The target is triosephosphate isomerase.

Target sequence: MKQIIVGNWKMNGLSADADALVDGLAAQLAALSPRADVVVCPPFTQLARLAPKLKQAGIKLGAQDCHKDKSGAHTGDISAPMLVDLGVEYVILGHSERRAEHHELDETVREKTVAAMAAGLTPIVCVGENDDQRSAGDSQATVGWQIEGSLPQGFRGIVAYEPIWAIGTGQAASQQDIADMAAFIRAELVRQFGDAGKTMQILYGGSVNERNVTDILPVEHVDGALVGNASLKADAFVPLVRAARAS

Starting minibinder sequence: MSEAEKREEMKERLIRRARKAGISPNELYKAVVTNPTLREAKKLLDASADNPEKAEAIIDYIVRRAKQ

All structures and binding effects here come from computation, not measurement.

## Variant 1: Tyr29→Glu

The binder bearing Tyr29→Glu is predicted to stick to the target far worse than its parent, the starting design. Tyr29, on the binder's second helix, lies against the target's Ala141, Gly144, Trp145, Phe184 and Glu188, and hydrogen-bonds to Glu188 and the Gly144 backbone. The variant has no reliable bound structure. Glutamate probably fails both by removing the ring and by bringing a negative charge toward Glu188.

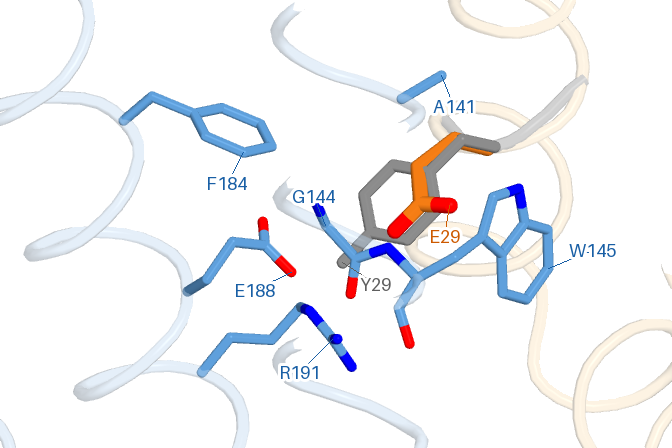
Tyr29→Glu laid onto the parent's pose, with the old side chain gray, the new one orange, and target residues including Trp145, Phe184 and Glu188 blue. Each close-up shows one of several predicted models, with close polar atoms joined by dashes; a bond that most other predictions lack is treated as absent in the text.

## Variant 2: Arg7→Lys and Tyr29→His

Should Arg7→Lys and Tyr29→His be made, recognition of the target is expected to deteriorate. On the binder's first helix, Lys7 keeps the salt bridge to target Glu107. His29 still touches the target's Ala141, Gly144 and Trp145, but loses Phe184, Glu188 and the tyrosine's hydrogen bonds. The shorter ring is the likelier cause, though the mutations are not tested separately.

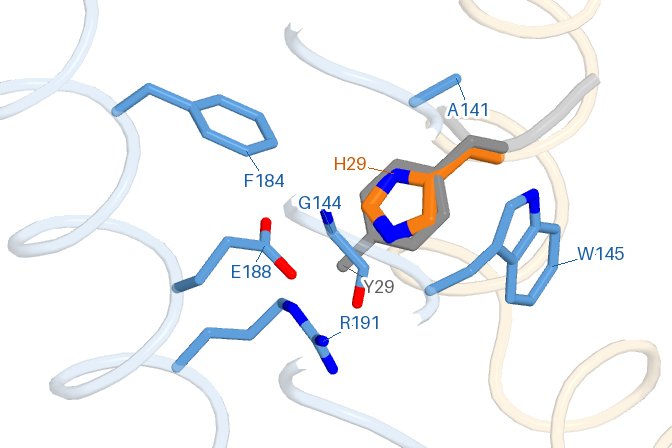
Tyr29→His among target residues including Gly144, Trp145, Phe184 and Glu188.

## Variant 3: Arg7→His and Arg19→Glu

For this binder, Arg7→His with Arg19→Glu is computed to be roughly binding-neutral, and the parent stays. His7 only grazes target Glu107, where arginine makes a salt bridge. Farther along the first helix, Glu19 turns a salt bridge with target Asp138 into a meeting of like charges. The contacts would suggest a loss, so they don't explain this result.

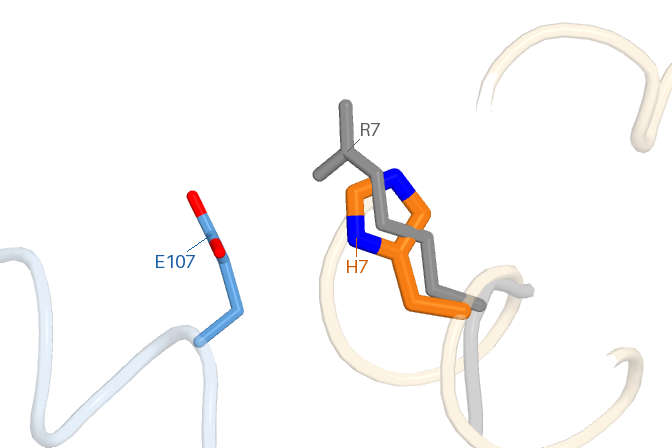
Arg7→His beside target Glu107.

## Variant 4: Glu5→Leu

Modeling suggests that, upon Glu5→Leu, the binder retains about the same affinity, so the mutation is not kept. Either side chain at this first-helix position rests against target Leu105. Pairing leucine with leucine sounds attractive, but this contact may be too peripheral for extra hydrophobicity to matter.

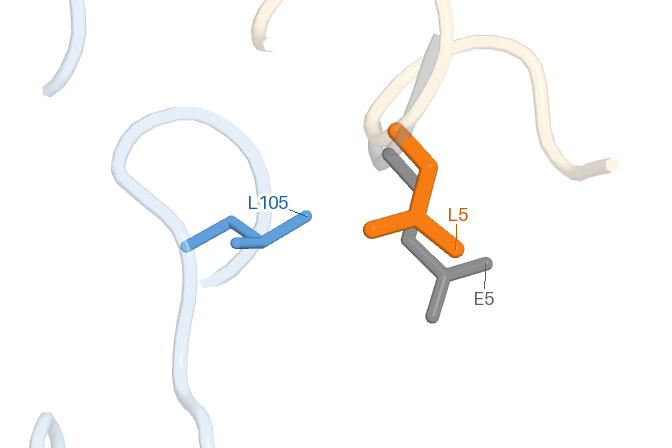
Glu5→Leu next to target Leu105.

## Variant 5: Pro25→Ile

All told, the Pro25→Ile variant is predicted to bind more weakly than the parent. Pro25 sits early in the binder's second helix, against target Asp138. Isoleucine keeps that contact and also reaches target Ala141. More contact need not mean a better fit: a bulky, branched side chain may sit awkwardly so close to the target.

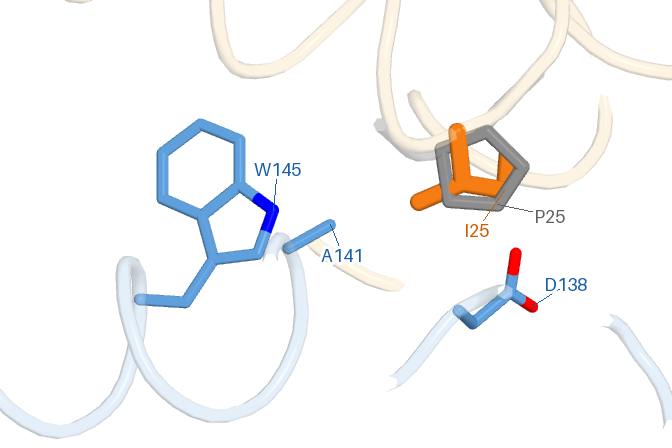
Pro25→Ile with target Asp138, Ala141 and Trp145.

## Variant 6: Lys42→Pro

The binder bearing Lys42→Pro is modeled as holding the target far worse than the parent does. Lys42, on the third helix, leans on target Trp145, and the variant cannot be placed with confidence. Proline removes that long side chain and cannot donate a helical backbone hydrogen bond, so the damage may extend to the binder's fold.

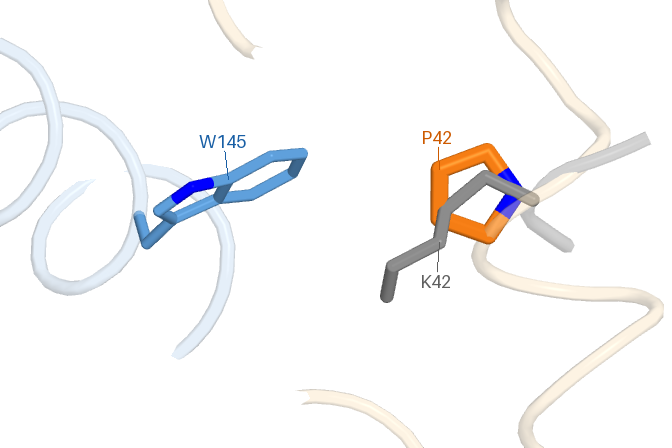
Lys42→Pro near target Trp145.

## Variant 7: Ala4→His and Val33→Asp

With Ala4→His and Val33→Asp, predicted recognition of the target deteriorates sharply. In the parent, Ala4 on the first helix touches target Leu105 and Glu107, while Val33 on the second meets target Arg191. No dependable complex emerges for the variant. Aspartate might seem a natural partner for arginine, but it would replace nonpolar packing with a charge that is costly to bury. This pair alone cannot assign the blame.

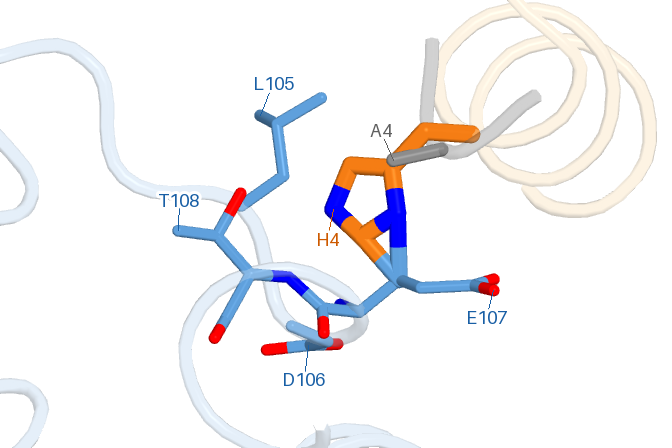
Ala4→His with target Leu105, Asp106, Glu107 and Thr108.

## Variant 8: Asn26→Val

For this binder, Asn26→Val hinders predicted binding. Asn26, on the second helix, hydrogen-bonds to the target backbone at Gly137 and Ala141. Valine's side chain cannot do that and only brushes target Gln140 and Ala141, while binder Tyr29 also loses its contact with Ala141. Valine apparently gives up polar anchoring without supplying enough packing in return.

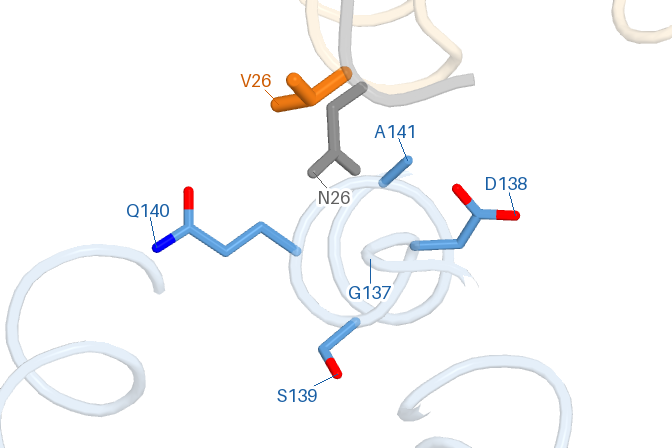
Asn26→Val beside the target stretch from Gly137 to Ala141.

## Variant 9: Lys11→Asp

Modeling suggests that, upon Lys11→Asp, the binder loses much of its affinity. Lys11 extends from the first helix to lie against target Trp145. The variant has no trustworthy pose to inspect, but aspartate is probably too short and polar to cover that ring, and it would put a negative charge near target Asp106.

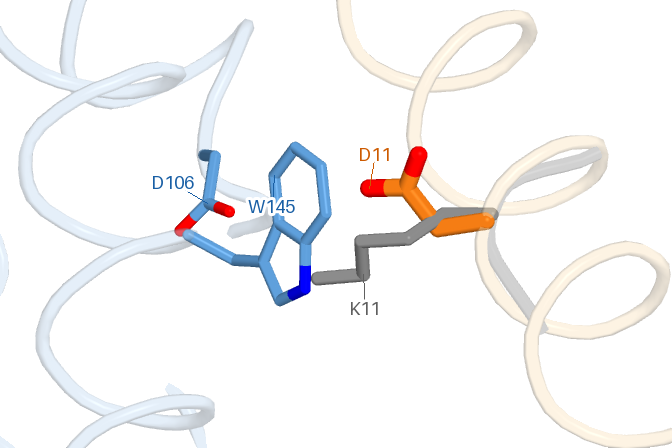
Lys11→Asp laid onto the parent's pose, with target Asp106 and Trp145.

## Variant 10: Arg19→Thr and Asn26→Asp

The variant with Arg19→Thr and Asn26→Asp is expected to bind more weakly than the parent. Thr19 loses the salt bridge to target Asp138 and finds no lasting replacement. Asp26 keeps the hydrogen bond to the target backbone at Ala141, loses the one at Gly137, and sits near Asp138. Together, the mutations plausibly swap attraction for repulsion at that acidic residue.

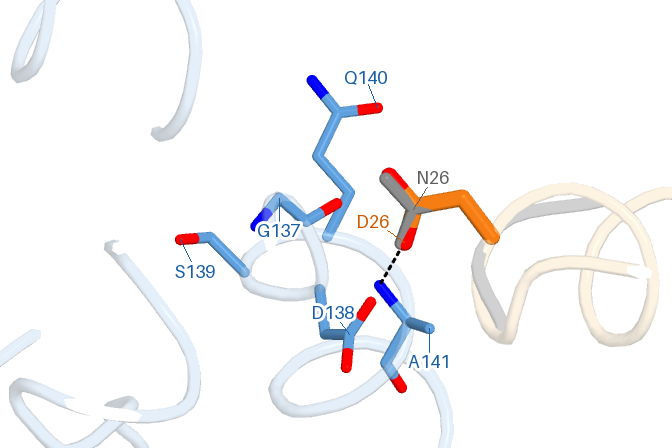
Asn26→Asp with target residues including Gly137, Asp138 and Ala141.

## Variant 11: Ala4→His and Asn26→Phe

The binder bearing Ala4→His and Asn26→Phe is predicted to stick about as well as the parent, which is retained. His4 leaves target Leu105, contacts Glu107 and Thr108, and hydrogen-bonds to Glu111. Phe26 trades hydrogen bonds to the target backbone for packing against Gln140, Ala141 and Phe184. Elsewhere, binder Leu28 meets target Trp145 and binder Lys30 forms a salt bridge with target Glu188, while binder Tyr29 loses target Ala141.

The gains and losses may cancel. Since His4 is tolerated here, Val33→Asp becomes the stronger suspect in variant 7.

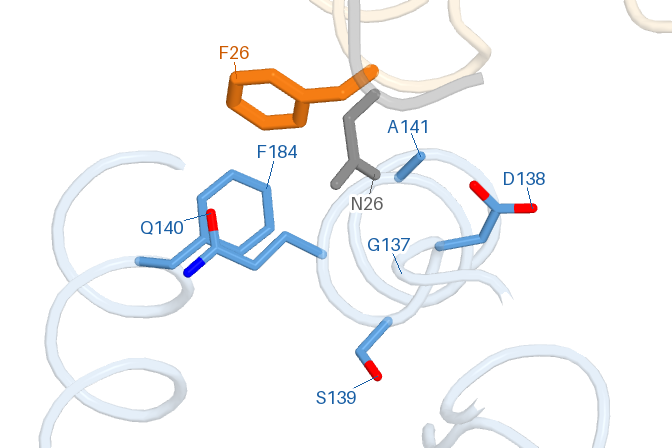
Asn26→Phe with target residues including Gln140, Ala141 and Phe184.

## Variant 12: Pro25→Tyr and Tyr29→Phe

Should Pro25→Tyr and Tyr29→Phe be made, recognition is predicted to deteriorate. Tyr25 spreads from target Asp138 onto Ala141, Thr142 and Trp145, and binder Arg7 adds packing against target Glu107. Phe29 preserves the ring's contacts but, lacking a hydroxyl, loses the hydrogen bonds to target Gly144 and Glu188. That loss, the bulk at position 25, or both could be responsible.

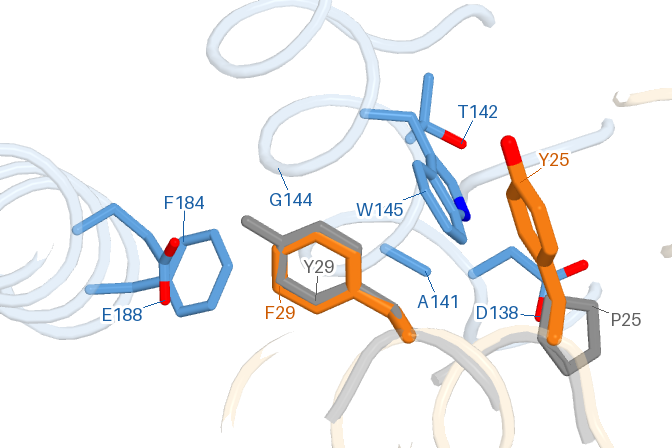
Pro25→Tyr and Tyr29→Phe with target residues including Asp138, Gly144, Trp145 and Glu188.

## Variant 13: Arg19→Lys and Pro25→Ala

For this binder, Arg19→Lys with Pro25→Ala helps predicted binding, and the variant becomes the parent. Lys19 preserves the salt bridge to target Asp138, and Ala25 rests on Asp138 as proline does, so the contacts don't explain the gain. A small residue at 25 may ease the fit, consistent with the isoleucine and tyrosine results, but neither mutation can be credited alone.

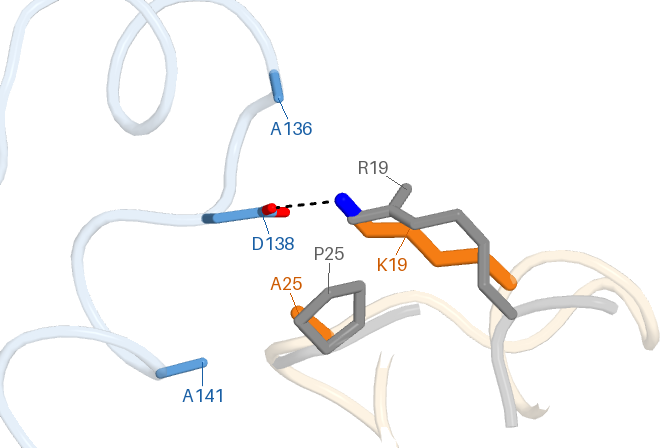
Arg19→Lys and Pro25→Ala with target Ala136, Asp138 and Ala141.

## Variant 14: Asn26→His and Val33→Glu

Modeling suggests that, upon Asn26→His and Val33→Glu, the binder loses a great deal of affinity relative to the new parent. No convincing bound arrangement is found. The mutations remove the asparagine that bonds to the target backbone and the valine that sits against target Arg191. As in variant 7, an acid at 33 accompanies a large loss, perhaps because target Glu148 is nearby, although His26 may contribute.

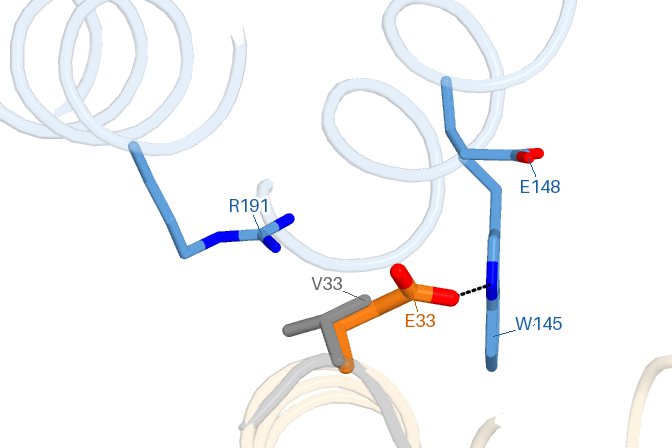
Val33→Glu with target Trp145, Glu148 and Arg191.

## Variant 15: Ser48→Asn

All told, the Ser48→Asn variant is computed to bind more strongly, and it takes over as parent. Neither residue at this third-helix position makes a steady contact with the target, and the only interface change is that binder Glu5 leaves target Leu105. The contacts don't account for the improvement, though an indirect effect on the binder's shape is possible.

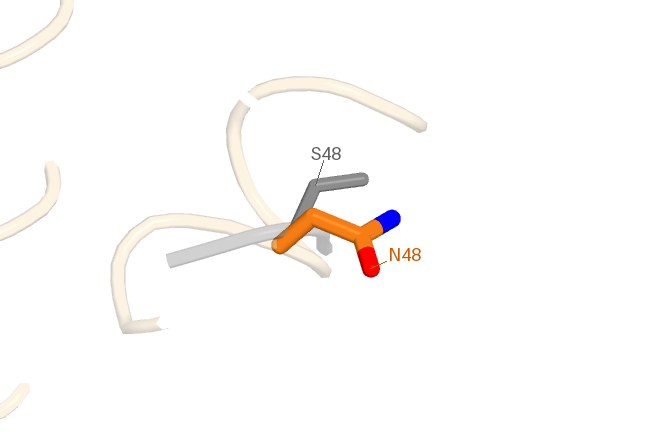
Ser48→Asn, with no target residue close enough to draw.

## Variant 16: Lys43→Ala

The binder bearing Lys43→Ala is expected to stick about as well as the parent, so lysine stays. Unlike its third-helix neighbor Lys42, this residue has no persistent target contact before or after mutation, which probably explains why shortening it matters little.

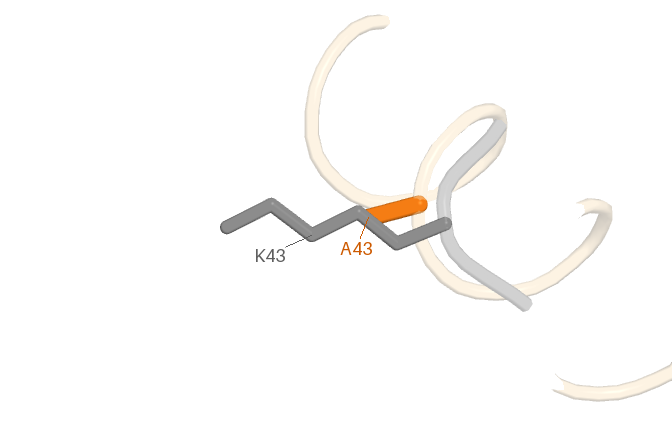
Lys43→Ala, with no target residue near enough to show.

## Variant 17: Arg7→Asn and Ile15→Tyr

With Arg7→Asn and Ile15→Tyr, both on the first helix, modeled recognition deteriorates severely. Asn7 loses the salt bridge to target Glu107. Ile15 only skims target Trp145, whereas Tyr15 presses against it and forms a hydrogen bond. Since variant 3 tolerates losing the same salt bridge, tyrosine may be disturbing the fit around Trp145, but it is not tested alone.

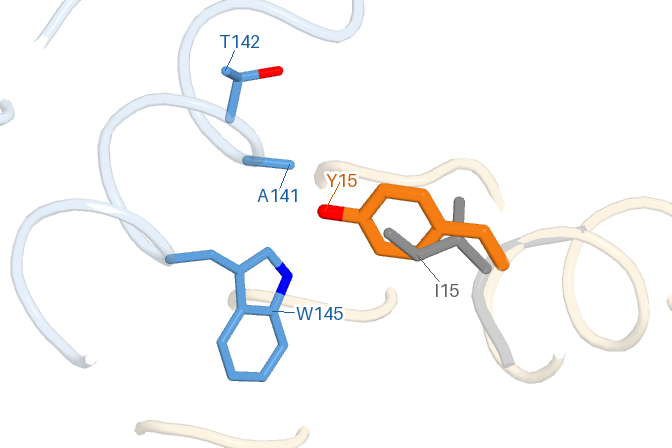
Ile15→Tyr with target Ala141, Thr142 and Trp145.

## Variant 18: Lys11→Leu and Arg17→Lys

For this binder, Lys11→Leu with Arg17→Lys is predicted to be about binding-neutral, and neither is kept. In this parent, Lys11 both lies on target Trp145 and forms a salt bridge with target Asp106. Leucine keeps only the packing. Position 17, also on the first helix, has no steady target contact either way.

Binder Glu5 regains target Leu105, and binder Arg39 no longer sits near the like charge of target Arg191, which may offset the lost bridge. Set beside Lys11→Asp, this suggests that covering Trp145 matters more than positive charge at position 11.

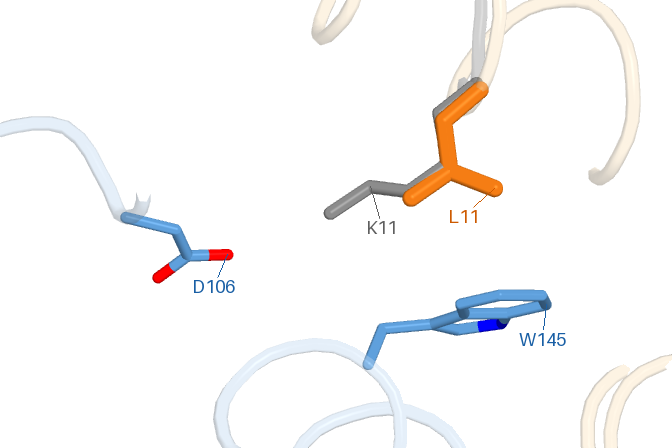
Lys11→Leu with target Asp106 and Trp145.

## What the predictions favor

The best design is variant 15, which carries Arg19→Lys, Pro25→Ala and Ser48→Asn. It is predicted to bind far better than the starting design, with a confidently modeled interface.

Final sequence: MSEAEKREEMKERLIRRAKKAGISANELYKAVVTNPTLREAKKLLDANADNPEKAEAIIDYIVRRAKQ

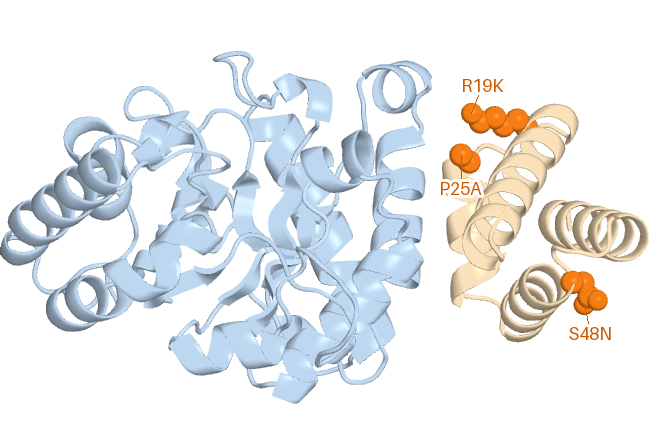
The whole final complex, with the target pale blue, the binder pale orange, and side chains that differ from the start as orange spheres.

The predictions favor tyrosine at binder position 29. In the final model it lies across the target's Ala141, Gly144, Trp145, Glu148, Phe184 and Glu188, and hydrogen-bonds to the Gly144 backbone, Glu188 and Arg191. Every variant that replaces it fares worse. Binder Lys11, Val32 and Lys42 also gather around target Trp145, which appears to want hydrocarbon surface, whether from a lysine's stem or, at position 11, a leucine.

Near target Asp138, the favored binder combination is lysine at 19 with a small alanine at 25. Asparagine at 26 holds the target backbone, although phenylalanine is tolerated there alongside His4. Nonpolar Val33 suits the patch at target Glu148 and Arg191, and Asn48 is favored without a steady contact. Binder positions 5, 17 and 43 look permissive.

The predictions argue against acids at binder positions 11 and 29, and probably at 26 and 33, since all face a target surface with acidic residues of its own. They also disfavor valine at 26, proline at 42, and added bulk at 25 and possibly 15, even where the larger side chain makes more contacts.